Shaping a minibinder for a lipocalin-like protein

How does a small protein grip a surface that is both oily and charged? This site, on a lipocalin-like domain-containing protein from Crocinitomicaceae, mixes aromatic and aliphatic side chains with arginines and aspartates. A binder has to cover nonpolar patches without leaving buried charges unpaired. All structures and binding outcomes here come from computation, not measurement.

Target sequence: MGFIKRYQLLIPAFIVGVSMFFACTKEKTPTPVTPEPTKWEKIAGHYKVYDTTGVYLYDMDLIHSHNNATNRDSIRFENFDGEFTFTTQQEETSNAPMNIAIGVHNLLYDSNSKRWRIFGPSYLDYNNYSNDTINLRFDKTNINYYISDLTPYYACDCKQIAVKQH

Starting 88-residue minibinder: GYDVTADVTLKGKPFIVEMTLSRDDSDPEQPIFNVDIKDIDTDDPEDRWNVAILLHRNAARVYVAHLKQVKETGDEGYLELDLDKYLQ

Folding the sequences together gives this model.
Amino acid sequence: MGFIKRYQLLIPAFIVGVSMFFACTKEKTPTPVTPEPTKWEKIAGHYKVYDTTGVYLYDMDLIHSHNNATNRDSIRFENFDGEFTFTTQQEETSNAPMNIAIGVHNLLYDSNSKRWRIFGPSYLDYNNYSNDTINLRFDKTNINYYISDLTPYYACDCKQIAVKQH
Amino acid sequence: GYDVTADVTLKGKPFIVEMTLSRDDSDPEQPIFNVDIKDIDTDDPEDRWNVAILLHRNAARVYVAHLKQVKETGDEGYLELDLDKYLQ
Repeated sequence: MGFIKRYQLLIPAFIVGVSMFFACTKEKTPTPVTPEPTKWEKIAGHYKVYDTTGVYLYDMDLIHSHNNATNRDSIRFENFDGEFTFTTQQEETSNAPMNIAIGVHNLLYDSNSKRWRIFGPSYLDYNNYSNDTINLRFDKTNINYYISDLTPYYACDCKQIAVKQH
Repeated sequence: GYDVTADVTLKGKPFIVEMTLSRDDSDPEQPIFNVDIKDIDTDDPEDRWNVAILLHRNAARVYVAHLKQVKETGDEGYLELDLDKYLQ
């Protein structure tokens, strides 16, 4: 009984001191609560795509997948250029860490059954994500596939601005 | 396919390109010609882009030019190209 009375006076002082210490440590040592999103978590999503003058062109979706067996990442481009859906395996081979490979696709068909080639490999270092934006650059060629006419026609060095929506 | 070192000229500017040329005849009525570029010896990203897209767009003509040059020289590992021929 007498011990508790003296201990009770010391306990309130100790509790106050500890509370002040916790307040100080909270300001000096922020605890990370939410992990930083990965590259592909930042890039995956819904985009509105514009030309370089700001005119709206189309919506597209970027969908990330990871193959655990190969330890490789891929991006599915849904409605790319308003017409195409394809998947491109991503390689970490660029000096631009937020680079996206559009890839090389030789057998894409539009709604009129015209065949197209899309060219946007990562080693050209143009398709980089920054601040919810991708500055897209790709080549789009309508190629006559008959053996007697190997000359491409309908070529575009296409530049577009994709803006991630939230 | 053919592994090629190419001396490439575009608008009078020379480049050395390391690439693989291939032909896929899985559909014999619509063969696919491909240029797999390994390296272009330039630090200018616009030059790299312009050389790359001209080679890629014209993969069939590049493949045929290589075969013709091999017939003349016997060297399967070399190609000389003037890309100005592929400008519109």

The binder meets the target through its first helix, its third strand and a loop. Each candidate is made from the incumbent, the best design so far, and compared with it.

Binder Pro45 grazes target Tyr126, while binder Arg57 lies against target Ala155 and forms a salt bridge with Asp139. Does Pro45Met with Arg57His retain, exceed or fall short of the starting design's binding? It is predicted to fall short. No reliable bound structure emerges. Losing the salt bridge is a plausible cause, but the two changes cannot be separated.

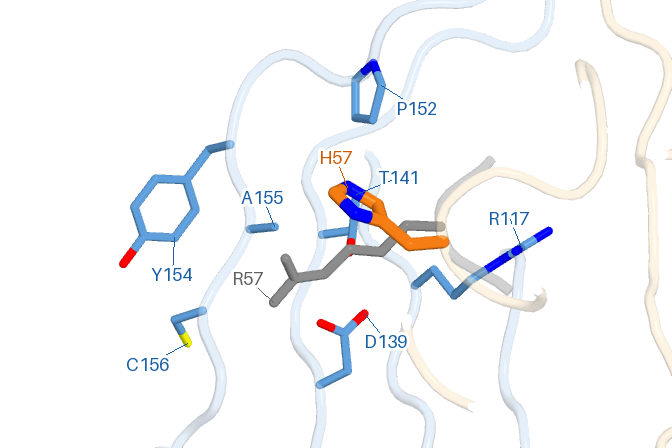
Arg57His is shown with the old side chain gray, the new one orange and target residues, including Asp139 and Ala155, blue. The close-ups each come from a single predicted structure, whose polar contacts are dashed; the discussion ignores those that don't recur across predictions.

Binder Gln30 touches target Tyr145, and binder Ile53 touches target Phe119 and Asp139. Do Gln30Phe and Ile53Arg together tend to improve or spoil binding? They greatly improve it in the prediction, and both are carried forward. In the loop, Phe30 rests against target Arg115. On the helix, Arg53 keeps the isoleucine's contacts and adds a salt bridge to target Asp157, apparently combining packing with charge pairing. Either change could contribute.

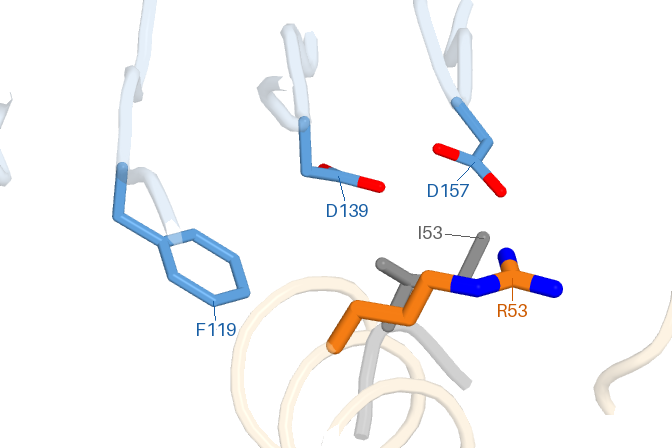
Ile53Arg is shown beside target Phe119, Asp139 and Asp157.

With binder Arg53 now paired to target Asp157, does Arg53Val improve affinity? No, predicted affinity drops. Valine still touches target Phe119 and Asp139 but loses Asp157. Because this change comes alone, it suggests that arginine's reach and charge matter here.

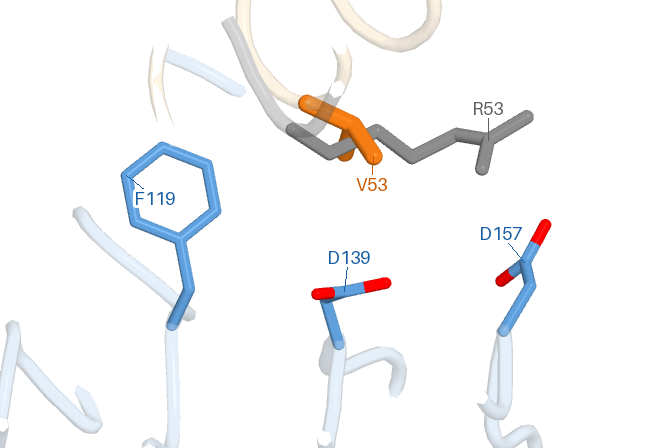
Arg53Val is shown with target Phe119, Asp139 and Asp157.

On the helix, binder Trp49 lies among target residues including Phe119, Pro121, Leu124 and Arg137, and hydrogen-bonds to Asp157. Would binding be better or worse after Trp49Tyr? Better, by prediction, and this candidate becomes the incumbent. Tyrosine keeps those contacts and adds a hydrogen bond to the backbone of target Asp139, so the smaller ring may place its polar group more favorably. Elsewhere, binder Asp27 gains a salt bridge with target Arg115, and binder Asn34 a hydrogen bond to target Arg117.

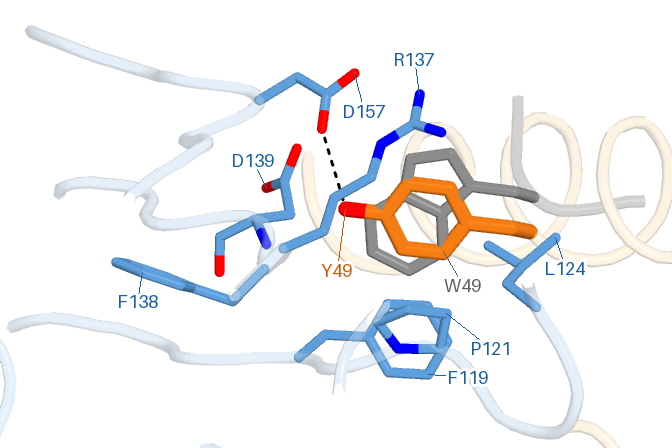
Trp49Tyr is shown among target Phe119, Pro121, Arg137, Asp139 and Asp157.

Farther along the helix, binder Arg61 touches target Leu150 and Thr151 and hydrogen-bonds to the backbone of Asp149. Is it true that Arg61Lys would boost affinity? False; computed affinity stays about level, and the incumbent stands. Lysine keeps the packing and bonds to target Thr151 instead, probably an even trade.

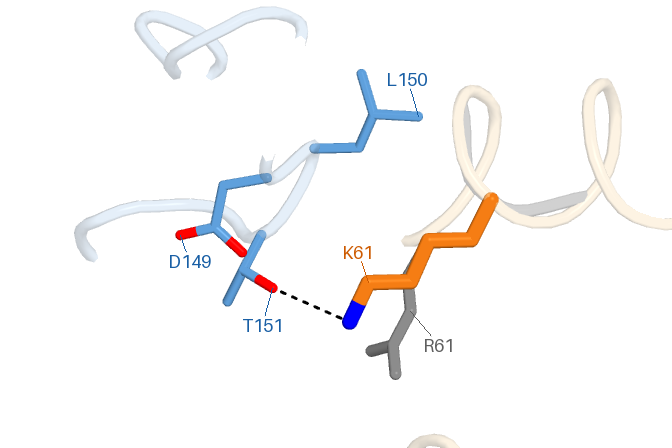
Arg61Lys is shown near target Asp149, Leu150 and Thr151.

Binder Phe30 leans on target Arg115, while binder His56 touches target Val104 and Phe119 and has a backbone hydrogen bond with Arg117. Is binding diminished by Phe30Tyr with His56Phe? No, predicted binding is about the same, and neither change is kept. Phe56 reproduces the histidine's contacts, suggesting that another ring can serve there. Tyr30 only brushes target Asn144.

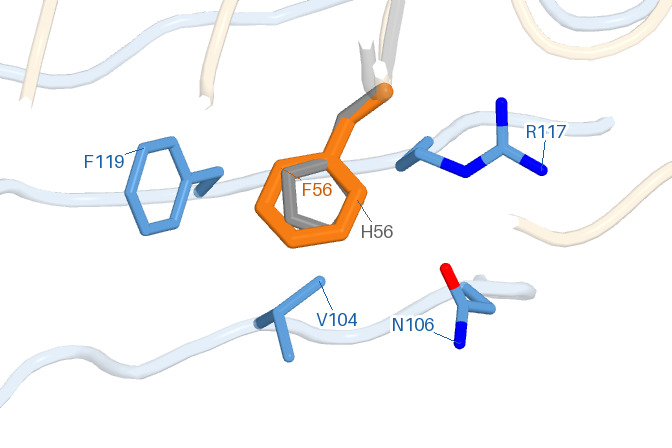
His56Phe is shown with target Val104, Asn106, Arg117 and Phe119.

Binder Pro45 now touches target Leu124, and binder Arg53 forms salt bridges with target Asp139 and Asp157. Does Pro45Gln with Arg53Val retain, exceed or fall short of the incumbent's binding? It falls far short in the prediction. Gln45 lies against target Tyr123 and Leu124, while Val53 forfeits the salt bridges. The earlier valine result points to position 53, though replacing proline may add to the cost.

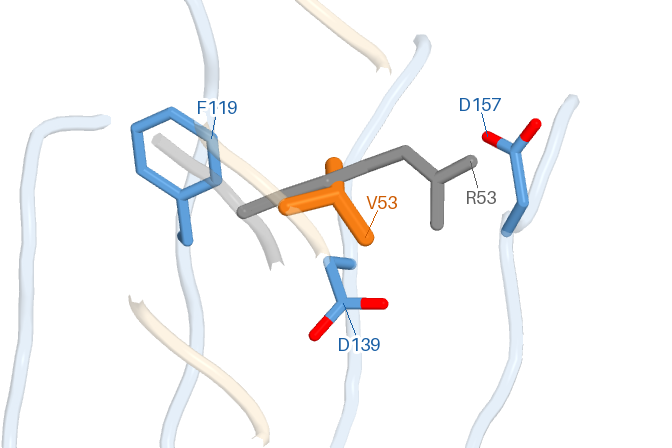
Arg53Val is shown facing target Phe119, Asp139 and Asp157.

Binder Ala60 sits against target Tyr145 and Leu150, and binder Arg61 meets the target loop from Asp149 to Thr151. Do Ala60Val and Arg61Glu tend to improve or spoil binding? They are predicted to spoil it. Val60 keeps only Tyr145, and Glu61 finds no lasting contact. Crowding by valine or repulsion between glutamate and target Asp149 could be responsible.

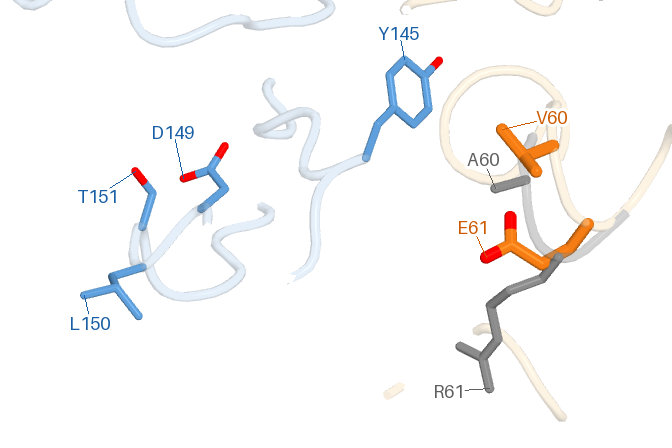
Ala60Val and Arg61Glu are shown with target Tyr145, Asp149, Leu150 and Thr151.

Binder Tyr49 sets its ring against target Phe119, Pro121, Leu124 and Arg137 and bonds to Asp157 and the Asp139 backbone. Does Tyr49Arg improve affinity? No, predicted affinity drops sharply. The binder can no longer be placed with confidence, so its contacts are unknown. Removing the ring and bringing positive charge near target Arg137 may both hurt.

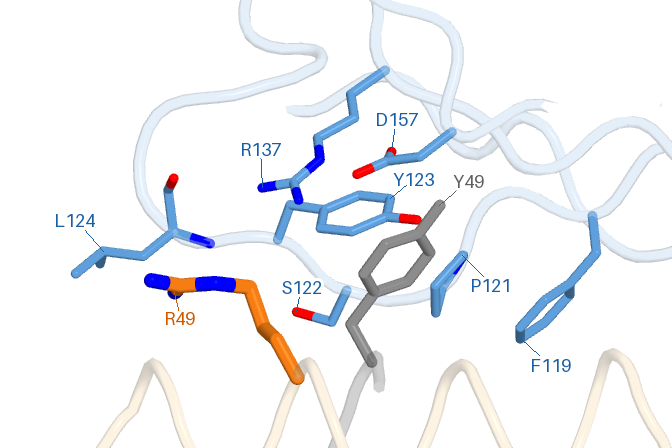
Tyr49Arg is shown amid target Phe119, Pro121, Leu124, Arg137 and Asp157.

Binder Val64, on the helix, rests on target Leu150. Would binding be better or worse after Val64Ile? Worse, according to the computation. Isoleucine scarcely meets Leu150, and the binder's Asp27 salt bridge and Asn34 hydrogen bond to the target arginines disappear. The extra bulk may shift how the binder sits.

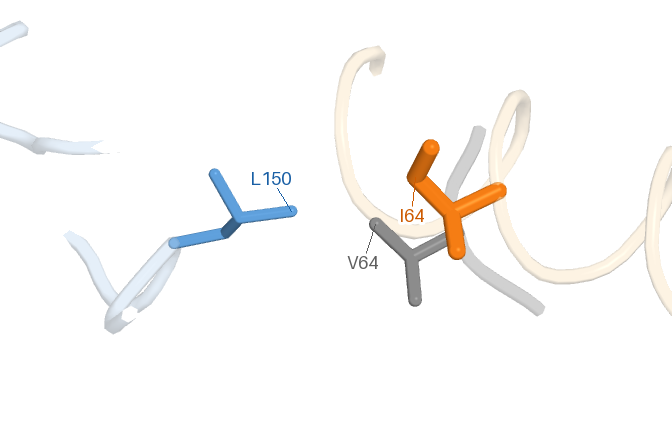
Val64Ile is shown next to target Leu150.

Given that binder Phe30 lies against target Arg115, is it true that Phe30Leu would boost affinity? False; modelled affinity stays about level, so phenylalanine remains. Leucine also touches Arg115 and adds a backbone hydrogen bond with it, while some contacts elsewhere lapse. An aromatic ring seems optional here.

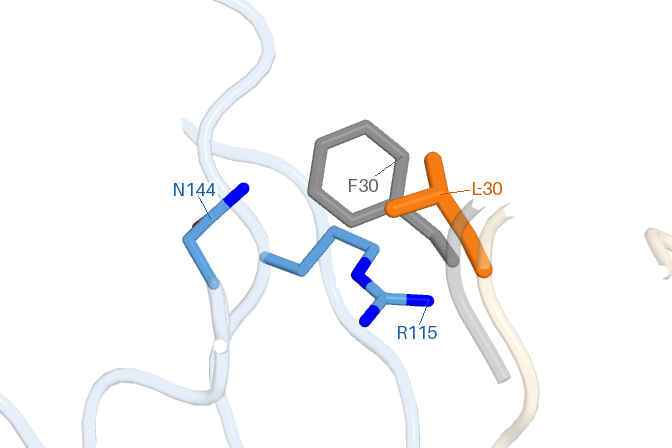
Phe30Leu is shown with target Arg115 and Asn144.

Binder Asn58, on the helix, hardly reaches target Pro152. Is binding diminished in the Asn58Tyr candidate? No, predicted binding is enhanced, and the change joins the incumbent. Tyr58 settles against Pro152. Aromatic faces pair well with proline rings, which probably explains the gain.

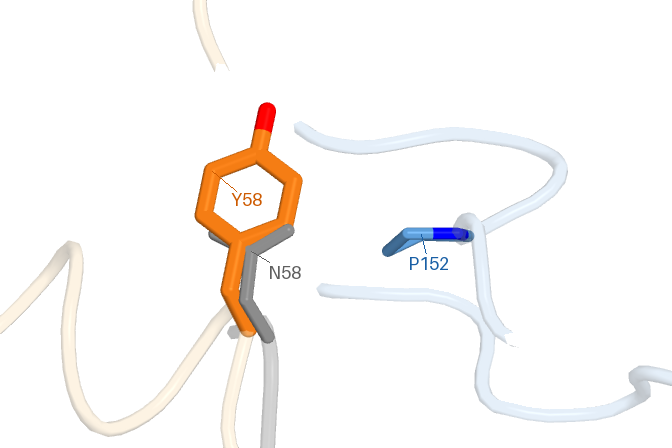
Asn58Tyr is shown beside target Pro152.

Binder Ala59 makes only glancing contact with target Arg117. Does Ala59Trp retain, exceed or fall short of the incumbent's binding? It is expected to fall short. Tryptophan spreads over target Arg117, Ile143 and Tyr145, so the contacts do not explain the loss.

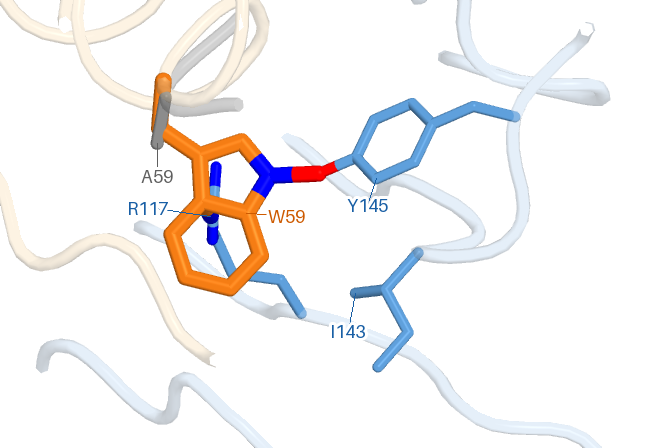
Ala59Trp is shown with target Arg117, Ile143 and Tyr145.

Binder Arg53 pairs with target Asp139 and Asp157, and binder His56 touches target Val104, Arg117 and Phe119. Do Arg53Ile and His56Tyr tend to improve or spoil binding? In the prediction, they spoil it. Tyr56 preserves the histidine's contacts, whereas Ile53 cannot form salt bridges. That loss is the likelier cause, as with valine, although this candidate does not isolate it.

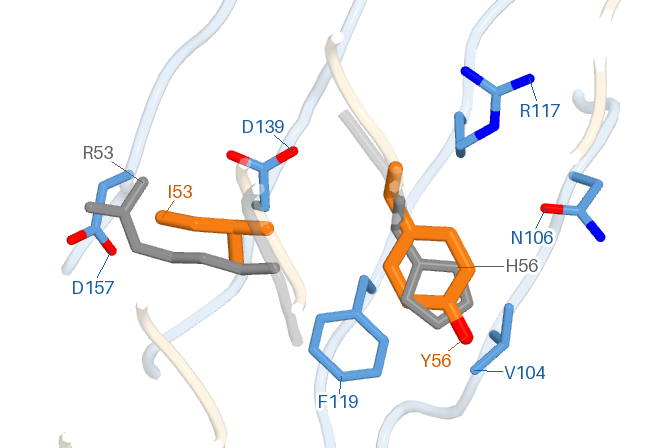
Arg53Ile and His56Tyr are shown with target Val104, Arg117, Phe119, Asp139 and Asp157.

On the strand, binder Ile32 touches target Leu107, while binder Tyr49 now meets target Phe119, Pro121, Tyr123, Arg137 and Asp157. Does Ile32Val with Tyr49Trp improve affinity? No, computed affinity drops. Val32 touches target Asn106 and Leu107. Trp49 keeps the Asp157 hydrogen bond but trades Pro121 and Tyr123 for other neighbors. This fits the earlier preference for tyrosine, though valine may share the blame.

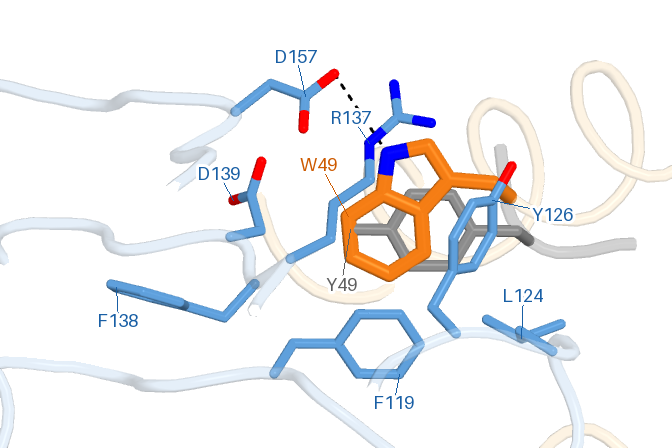
Tyr49Trp is shown among target Phe119, Leu124, Arg137, Asp139 and Asp157.

Binder Glu46 hydrogen-bonds to target Tyr123 and pairs with Arg137, and binder Arg61 rests on target Leu150. Would binding be better or worse after Glu46Asp and Arg61Thr? Neither; it is predicted to be similar, and the incumbent stays. Asp46 loses the glutamate's partners and sits near the like charge of target Asp125, while Thr61 skims target Leu150 and Thr151. The contacts do not explain why this costs so little.

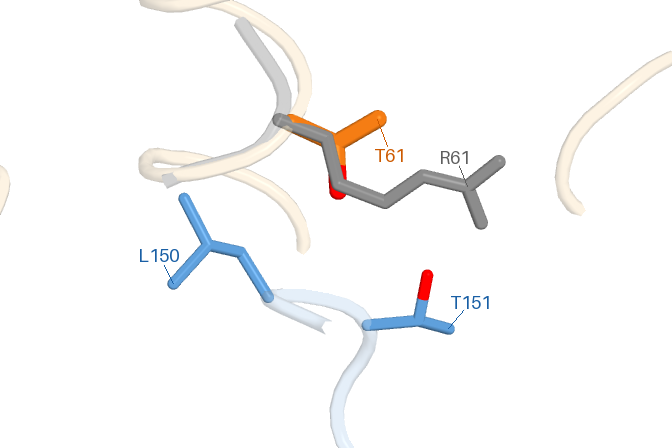
Arg61Thr is shown near target Leu150 and Thr151.

The best design overall carries Gln30Phe, Trp49Tyr, Ile53Arg and Asn58Tyr. It is predicted to bind far better than the start, with a confidently modelled interface.

Final sequence: GYDVTADVTLKGKPFIVEMTLSRDDSDPEFPIFNVDIKDIDTDDPEDRYNVARLLHRYAARVYVAHLKQVKETGDEGYLELDLDKYLQ

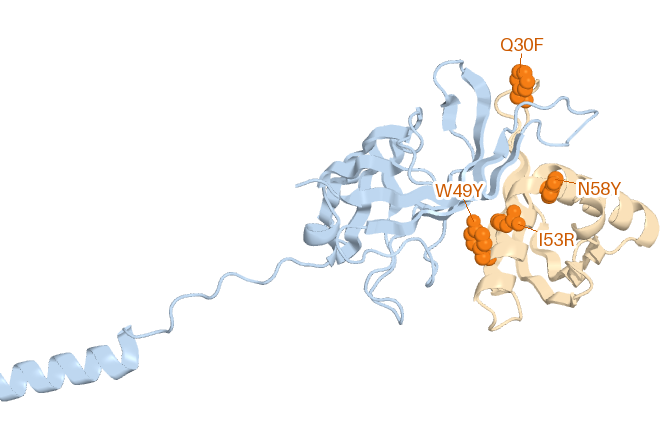
The final complex is shown with the target pale blue, the binder pale orange and the side chains that differ from the start as orange spheres.

What, then, does this target want? The predictions favor a binder helix with tyrosine at 49, covering target Phe119 and Pro121 and bonding to Asp157; arginine at 53, reaching target Asp139 and Asp157; and tyrosine at 58, against target Pro152. Less directly, they support keeping binder Arg57 beside target Asp139 and a ring at 56 over target Val104 and Phe119. Binder position 30 accepts phenylalanine or leucine against target Arg115, and position 61 accepts arginine or lysine.

The predictions disfavor valine or isoleucine at binder position 53, arginine at 49, tryptophan at 59, isoleucine at 64, and valine at 60 combined with glutamate at 61. They favor positive charge where it meets the target's aspartates, and rings where they can lie against its nonpolar side chains.